Reshaping a nanobody against a poxvirus phosphatase

The target is the tyrosine/serine protein phosphatase of Crocodylidpoxvirus: MGGKSNLYRDLILMSTDTRAAFLPTEITQVTKNIYLGGYDNVSSGEFRRHGFAYILNLSQMAYRAEGVKVISLNVEDSPRQNISQYFKRFNALLDHCEKSDKKILVHCVAGVNRSGAAVLSYLISKKPEDVDMLIYFLFIYHLLKRKRGAFVENAAFREQIVSYYVA

The starting binder is a 120-residue nanobody: QVQLQESGGGLVQAGGSLRLSCAASGSTSRILSMDWDRQAPGKQRELVATIAVQEILDYADSVKGRFTISRDNAKNTVYLQMNSLKPEDTAVYYCNAIRYTGGGPLPNYWGQGTQVTVSS

Computed backbone of the complex, before any changes:
Amino acid sequence: MGGKSNLYRDLILMSTDTRAAFLPTEITQVTKNIYLGGYDNVSSGEFRRHGFAYILNLSQMAYRAEGVKVISLNVEDSPRQNISQYFKRFNALLDHCEKSDKKILVHCVAGVNRSGAAVLSYLISKKPEDVDMLIYFLFIYHLLKRKRGAFVENAAFREQIVSYYVA
Amino acid sequence: QVQLQESGGGLVQAGGSLRLSCAASGSTSRILSMDWDRQAPGKQRELVATIAVQEILDYADSVKGRFTISRDNAKNTVYLQMNSLKPEDTAVYYCNAIRYTGGGPLPNYWGQGTQVTVSS
Repeated sequence: MGGKSNLYRDLILMSTDTRAAFLPTEITQVTKNIYLGGYDNVSSGEFRRHGFAYILNLSQMAYRAEGVKVISLNVEDSPRQNISQYFKRFNALLDHCEKSDKKILVHCVAGVNRSGAAVLSYLISKKPEDVDMLIYFLFIYHLLKRKRGAFVENAAFREQIVSYYVA
Repeated sequence: QVQLQESGGGLVQAGGSLRLSCAASGSTSRILSMDWDRQAPGKQRELVATIAVQEILDYADSVKGRFTISRDNAKNTVYLQMNSLKPEDTAVYYCNAIRYTGGGPLPNYWGQGTQVTVSS
């Protein structure tokens, strides 16, 4: 039991340690209601075209967005940041948006690491019971990295997600 | 052991709409994603739209804003609503499913395709 869990964690971390193909520049629709982006997508005004009810701001940048509820969390993009302390809050907010049919933009500065980790945490938390975690994790990660070019490139964040979800 | 049956194709004027359906039968549990691909004569097959686990959506740039993929889990059916159709959308549209089978390769299942023709 413990040996299989360690093998799965190692396989996931090895298989997600790949080069980024390009840097994202636009807001990406991830699901019906969950969108992923960077600070440039907010400062440029691009976000206004999507009808967001919520923004989860992980960029540590302050700004105003009239008509949108902005939730800001003080998260650094560093190997030393404990991001897993926020996973329950990320998951609850994103789950609320999906269930209430309210659109949310999840963003950090580059739209890669902090915001990517929040979205990935949520999607992994929804894994069906009858699908293997190794397959599910790798399927989700590589699908989103293909769309974004760069996705959760902070290795410490991938380690924290794996430690939190992979038994 | 998944069978996919496409329907809803046909001839339509530019600017018109069509709705494609892909009904899945057989061992339909554990489907990880269902896709619409298309292939025009003399061109490579291209991904048009995806609906995956947790309702993850993906669209080709050429169809964003015009096409919408959706799923009716009760009917094991995926739909492609195609609006504002252009002659460039003319192709055979294929439904594809990726299924988790408990380990090993993730098998792909394909439908036979449905023709969409958009006249100018």

The site combines helical target residues, including Leu123, Ile135, Tyr136, Phe139, Leu143 and Lys147, with loops around Val30 and Val131. The nanobody's CDR1 loop meets the target's Asp130 and Phe139, CDR2 spans the helices and the Val30 loop, and CDR3 covers Val131, Asp132 and Ile135. Numbering runs sequentially along each chain, without an antibody scheme, and every replacement is in the binder. All structures and effects of sequence changes come from computer prediction, not measurement.

Problem: Is the nanobody a worse binder after Gly104→Leu than the starting design is?

Solution: No, it is predicted to bind better. Glycine makes no lasting contact, whereas leucine reaches from CDR3 to the target's Ile135, probably burying hydrophobic surface. Leu104 is kept.

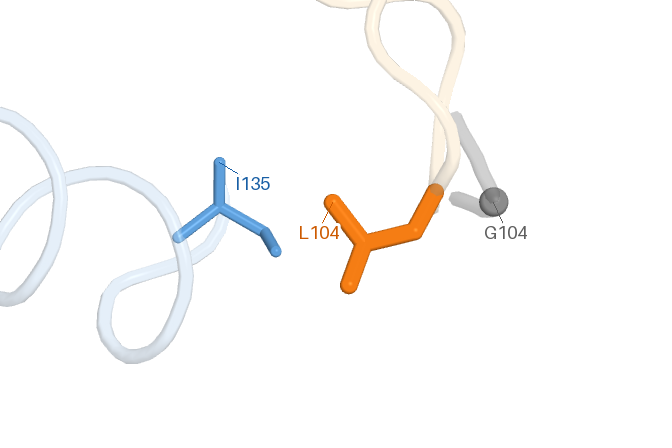
Gly104→Leu beside target Ile135, with the old side chain gray, the new one orange and target residues blue. Each close-up shows one of several predicted models, with close polar atoms joined by dashes; a bond that most other predictions lack is treated as absent in the text.

Problem: Imagine a candidate that differs from the best design so far only by Ala52→Phe and Asp58→Tyr. How would its affinity compare?

Solution: Predicted affinity is far lower. In CDR2, Ala52 grazes the target's Phe139 and Leu143, and Asp58 forms a salt bridge with its Lys147. The candidate has no reliable placement, so crowding and lost charge pairing are both possible causes. Neither replacement is kept.

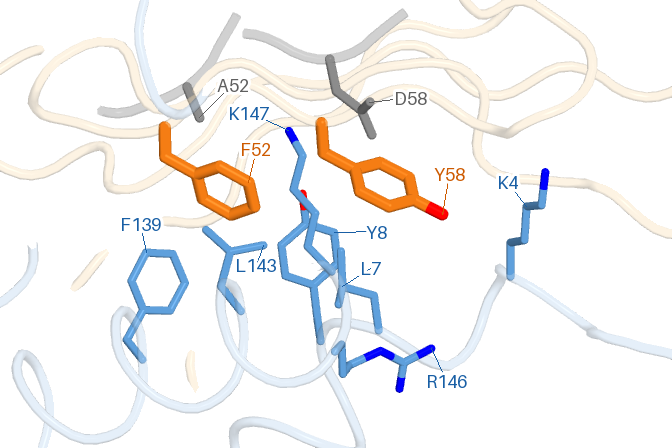
Ala52→Phe and Asp58→Tyr, with target residues including Phe139, Leu143, Arg146 and Lys147.

Problem: Do Ile98→His and Leu104→Ser compromise recognition of the target?

Solution: Yes, modelled recognition suffers. These CDR3 positions lose, respectively, a faint contact with target Phe139 and the packing against target Ile135. Serine is probably too short and polar to stand in for leucine, though histidine may share the blame. Both are dropped.

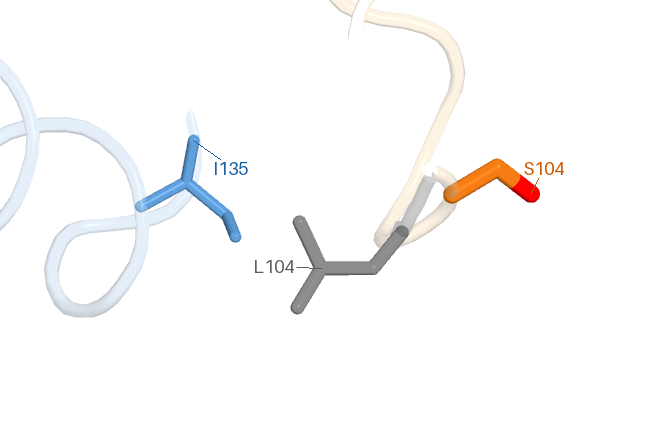
Leu104→Ser beside target Ile135.

Problem: Does the Glu55→Ile candidate lose affinity for the target?

Solution: Yes, it is predicted to lose affinity. Glutamate in CDR2 only skims the target's Val30 loop, while isoleucine lies against target Thr31 and Leu123. However, the binder's Gln54 loses its contact with Leu123 and its hydrogen bond to the target's Lys126 backbone. The new contact seems to displace better ones, so Glu55 stays.

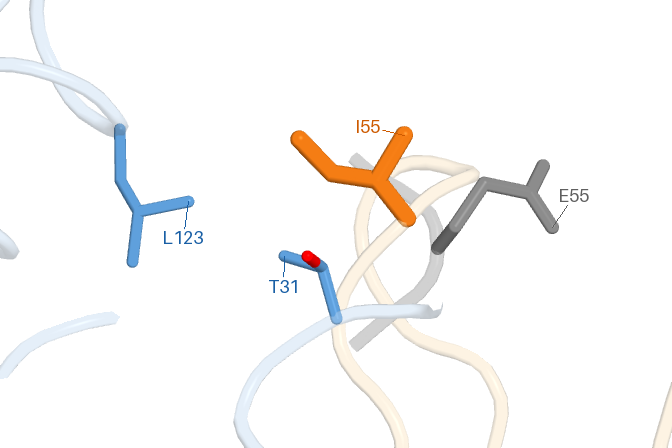
Glu55→Ile with target Thr31 and Leu123.

Problem: Is the candidate with Glu55→Leu and Leu57→Tyr better, worse or the same as the best design so far?

Solution: Far worse, by prediction. Tyr57 retains the backbone hydrogen bonds to target Val30 and Lys147 and adds contact with Lys32. Leu55 settles against target Leu123 and Lys126, and the binder's Gln54 loses the same two interactions as before. This suggests that a hydrophobic residue at 55 competes with its neighbor, although tyrosine may also hurt. Neither is kept.

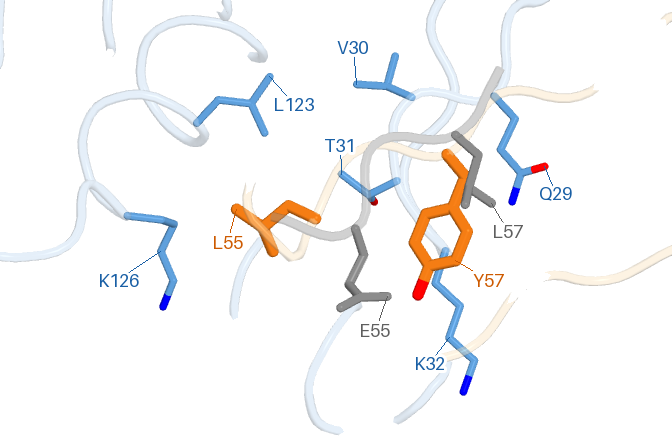
Glu55→Leu and Leu57→Tyr with target Gln29 to Lys32, Leu123 and Lys126.

Problem: Is the nanobody a worse binder after Ile56→Leu than the best design so far?

Solution: Yes, it is expected to bind worse. Leucine keeps this CDR2 position against target Leu123 and Leu143 and adds Val30. Elsewhere, binder Asp58 loses its salt bridge to target Lys147, and binder Arg30 leaves target Val131. The different branching may shift how the nanobody sits. Ile56 stays.

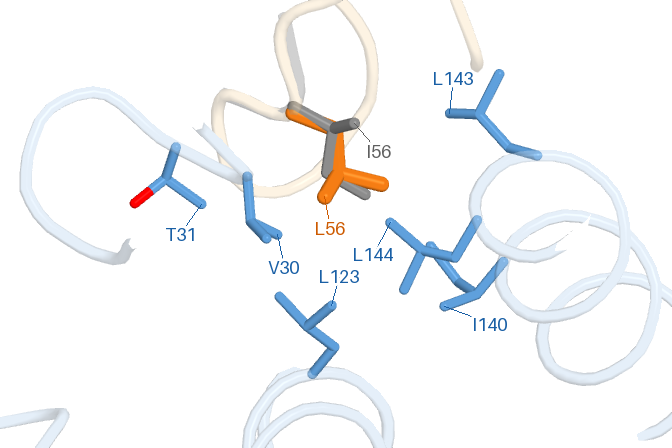
Ile56→Leu among target residues including Val30, Leu123 and Leu143.

Problem: Imagine the best design so far with only Leu32→Arg and Leu57→Ile added. How would its affinity compare?

Solution: Computed affinity is much lower. Beforehand, Leu32 in CDR1 rests on target Phe139 and Leu57 lies along the target's Val30 loop; afterwards, no dependable complex emerges. A charge at a hydrophobic contact could be costly, but this pair cannot separate the two effects. Both are dropped.

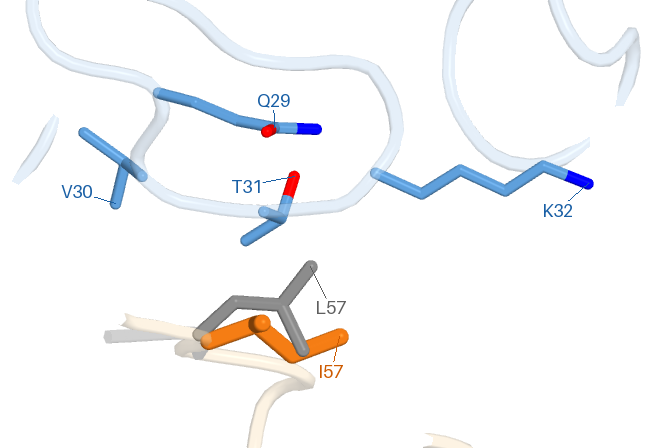
Leu57→Ile near target Gln29 to Lys32, with the candidate laid onto the earlier design's pose.

Problem: Does Leu32→Val compromise recognition of the target?

Solution: Yes, predicted recognition is severely compromised. The nanobody can no longer be placed with confidence. Valine is hydrophobic but shorter, so reaching target Phe139 plausibly takes leucine's length. Leu32 stays.

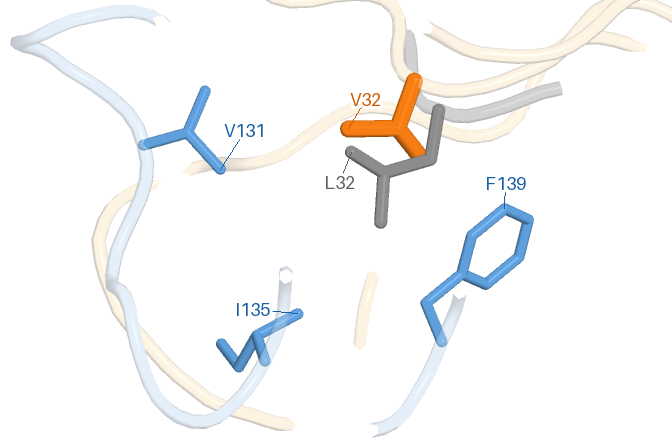
Leu32→Val with target Val131, Ile135 and Phe139.

Problem: Does the candidate with Ser33→Gly and Tyr100→His lose affinity?

Solution: Yes, the predicted loss is large. Ser33 in CDR1 brushes target Phe139, and Tyr100 in CDR3 covers target Val131, Asp132 and Ile135. The candidate's position is too uncertain to show new contacts. Glycine may loosen its loop, and histidine offers a smaller, more polar ring. Neither is kept.

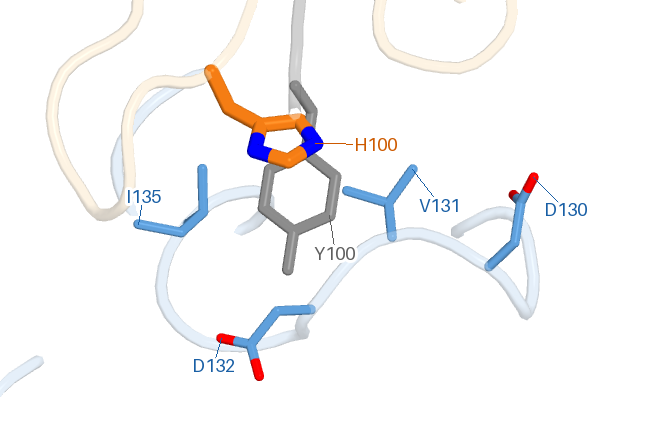
Tyr100→His near target Asp130, Val131, Asp132 and Ile135, with the candidate superimposed on the earlier design's pose.

Problem: Is Ala52→Phe alone better, worse or the same for binding?

Solution: Far worse than the best design so far, in the prediction. Even with the binder's Asp58 intact, no convincing complex forms. The space beside target Phe139 and Leu143 is probably too tight for a ring. Ala52 stays.

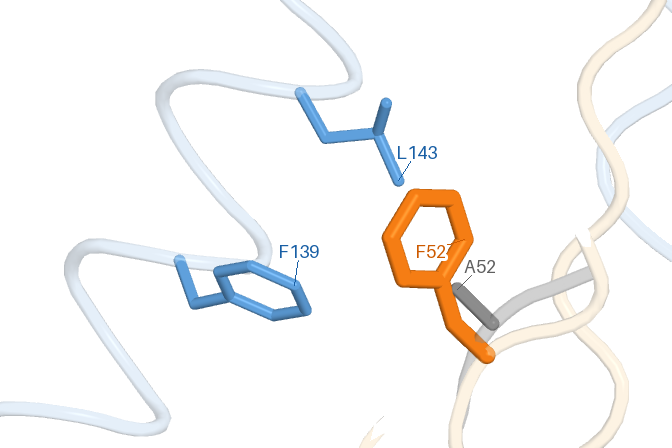
Ala52→Phe with target Phe139 and Leu143.

Problem: Is the nanobody a worse binder after Ile56→Tyr?

Solution: Yes, it is predicted to bind far worse than the best design so far. Isoleucine nestles against target Leu123 and Leu143, while tyrosine leaves the binding mode unresolved. Together with the leucine result, this suggests a hydrophobic patch selective for both size and shape. Ile56 stays.

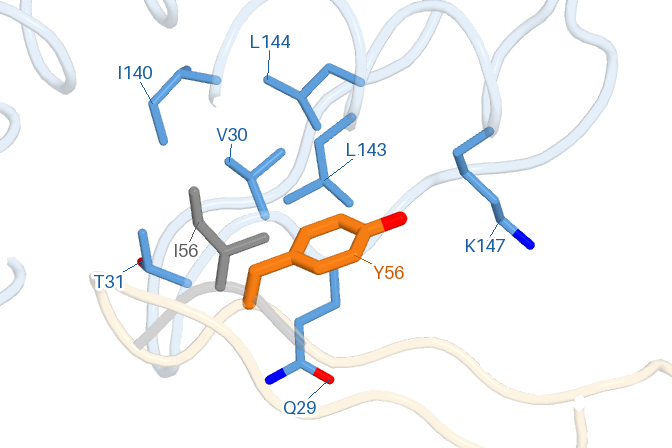
Ile56→Tyr among target residues including Val30, Ile140, Leu143 and Leu144.

Problem: Imagine changing the best design so far only by Ala52→Gly. How would its affinity compare?

Solution: Expected affinity is far lower. The methyl group beside target Phe139 and Leu143 is gone, and the nanobody finds no clear seat. Alanine may fill a small gap or steady CDR2 without the bulk of phenylalanine, and it remains in place.

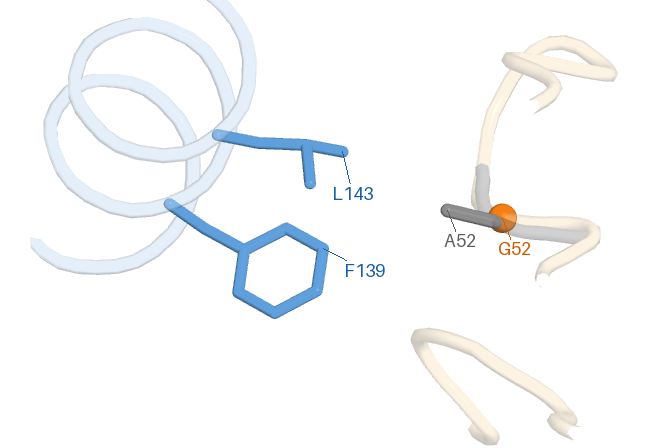
Ala52→Gly with target Phe139 and Leu143.

Problem: Do Arg30→Asn and Glu55→Asp compromise recognition of the target?

Solution: No, modelled recognition improves. Arg30 in CDR1 leans on target Asp130 and Val131; asparagine keeps the Val131 contact and forms a hydrogen bond to Asp130. Asp55, like glutamate, only skims the target. The compact amide is a plausible source of the gain, but its effect is not isolated. Both are carried forward.

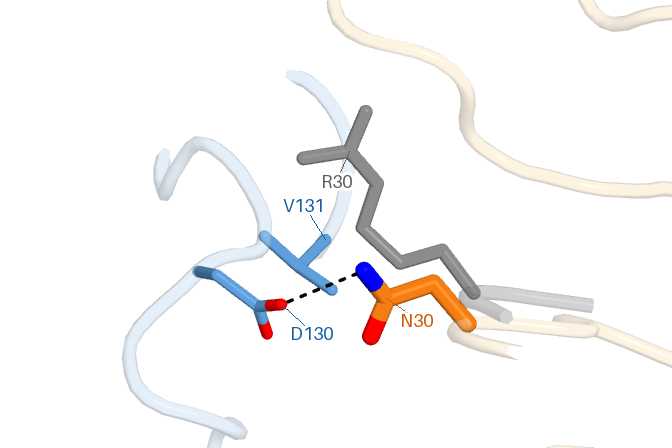
Arg30→Asn with target Asp130 and Val131.

Problem: Does the candidate with Gln54→Leu and Gly103→Asn lose affinity?

Solution: Yes, computed affinity falls. Leu54 still meets target Leu123 and Lys126 but cannot make glutamine's hydrogen bonds to Tyr136 and the Lys126 backbone. The binder's Val53 and Ile56 also lose some packing, and Asn103 in CDR3 lacks glycine's faint contact with target Ile135. The missing amide at 54 probably matters, though either replacement could contribute. Both are dropped.

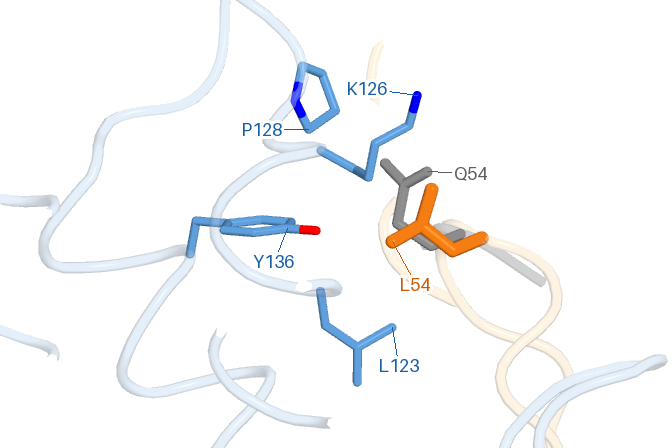
Gln54→Leu with target Leu123, Lys126, Pro128 and Tyr136.

Problem: Is the candidate with Tyr100→Gln and Leu104→Val better, worse or the same as the best design so far?

Solution: It is predicted to be far worse. Gln100 keeps contact with target Ile135 and hydrogen-bonds to the Asp132 backbone, but gives up tyrosine's packing against Val131 and Asp132. Val104 makes no lasting contact, and the binder's Leu106 also leaves Ile135. This patch apparently needs larger hydrophobic side chains. Neither is kept.

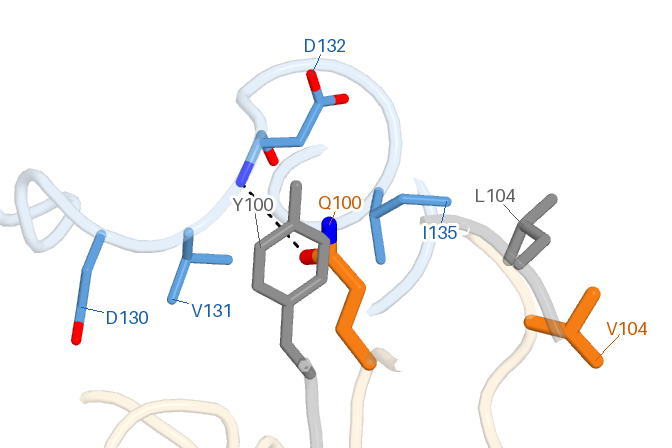
Tyr100→Gln and Leu104→Val with target Asp130, Val131, Asp132 and Ile135.

Problem: Is the nanobody a worse binder after Val53→Ile and Pro105→Arg than the best design so far?

Solution: No, it is expected to bind better. Ile53 in CDR2 keeps valine's contacts with target Tyr136 and Phe139 and trades Ile140 for Pro128. Position 105 in CDR3 has no stable contact either way. Isoleucine's extra reach may help, although arginine could act indirectly. Both are carried forward.

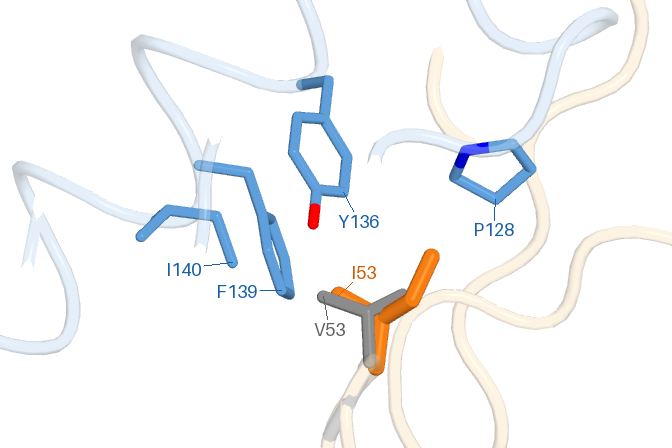
Val53→Ile with target Pro128, Tyr136, Phe139 and Ile140.

Problem: Imagine a candidate that differs from the best design so far only by Asp55→Ser. How would its affinity compare?

Solution: Predicted affinity is roughly unchanged. Both residues merely brush target Val30, Thr31 and Lys32, suggesting that this position accepts polar side chains with or without a charge. Binder Asp58 gains a salt bridge to target Arg146, with no evident net benefit. Asp55 stays.

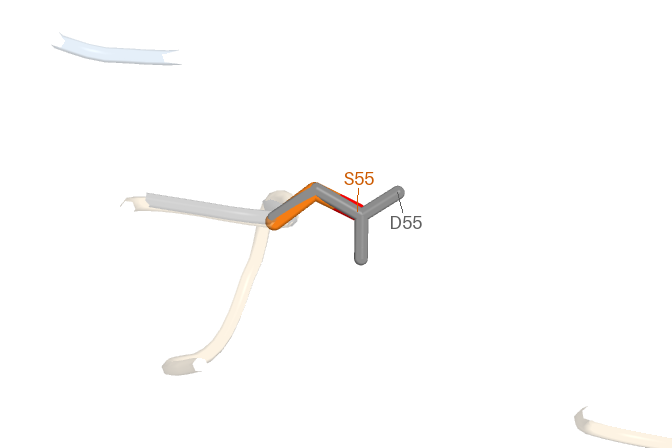
Asp55→Ser, with no target residue near enough to draw.

Problem: Do Leu57→Ile and Arg99→Lys compromise recognition of the target?

Solution: No, predicted recognition improves. Ile57 keeps the backbone hydrogen bond to target Lys147 but loses leucine's contacts with Val30 and Thr31, and position 99 in CDR3 has no lasting contact before or after. These local changes do not explain the gain, but a resettling of CDR2 might. Binder Ala52 now presses on target Phe139 as Ile53 leaves it, Ile56 reaches target Leu144, and Gln54 moves its hydrogen bond from the target's Lys126 backbone to that of Leu123. The result also points to Arg32 as the likelier trouble in the earlier pairing with Ile57. Both replacements are kept.

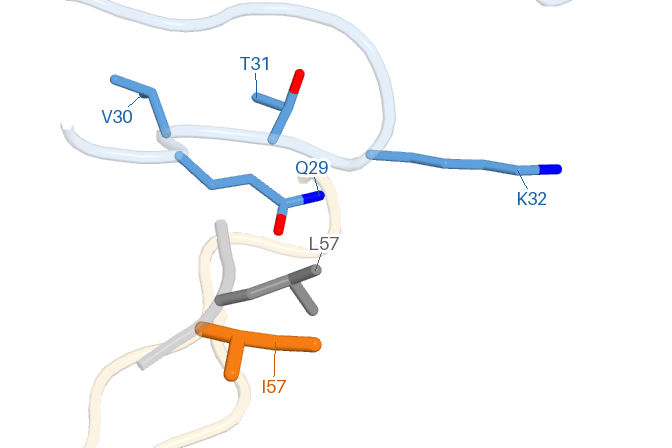
Leu57→Ile with target Gln29, Val30, Thr31 and Lys32.

The best design overall carries Arg30→Asn, Val53→Ile, Glu55→Asp, Leu57→Ile, Arg99→Lys, Gly104→Leu and Pro105→Arg. Its interface is confidently modelled, and it is predicted to bind far better than the starting design.

Its sequence is: QVQLQESGGGLVQAGGSLRLSCAASGSTSNILSMDWDRQAPGKQRELVATIAIQDIIDYADSVKGRFTISRDNAKNTVYLQMNSLKPEDTAVYYCNAIKYTGGLRLPNYWGQGTQVTVSS

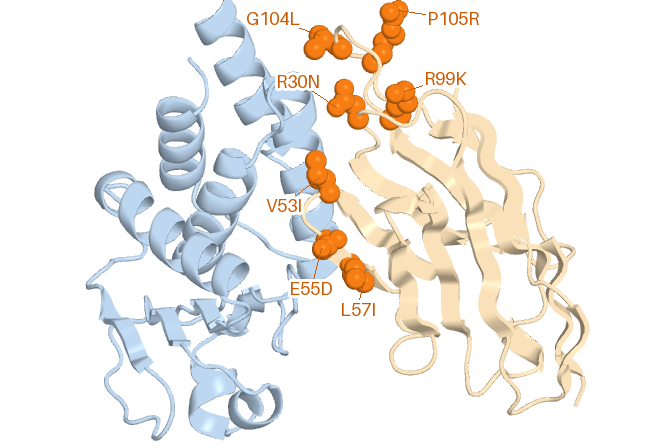
The whole final complex, with the target pale blue, the binder pale orange and side chains that differ from the start as orange spheres.

The predictions favor a binder that fits this target's hydrophobic helical surface closely. Around target Phe139, they favor leucine's length at binder position 32 and alanine's small methyl at 52, with Ser33 alongside. Isoleucine suits position 53, against target Pro128 and Tyr136, and position 56, against target Leu123, Leu143 and Leu144. Over target Ile135, they favor the large side chains of the binder's Tyr100, Leu104 and Leu106.

The favored polar contacts surround this core: binder Asn30 with target Asp130, Gln54 with target Tyr136 and the Leu123 backbone, Thr50 with target Arg146, the Ile57 backbone with target Lys147, and Asp58 with both of those basic residues. Position 55 does best when polar and only lightly engaged.

The predictions disfavor shortening the binder's Leu32, enlarging or shrinking Ala52, reshaping Ile56 and making position 55 hydrophobic. Less certainly, since the replacements come in pairs, they disfavor removing the amide at 54 or using smaller side chains at 100 and 104.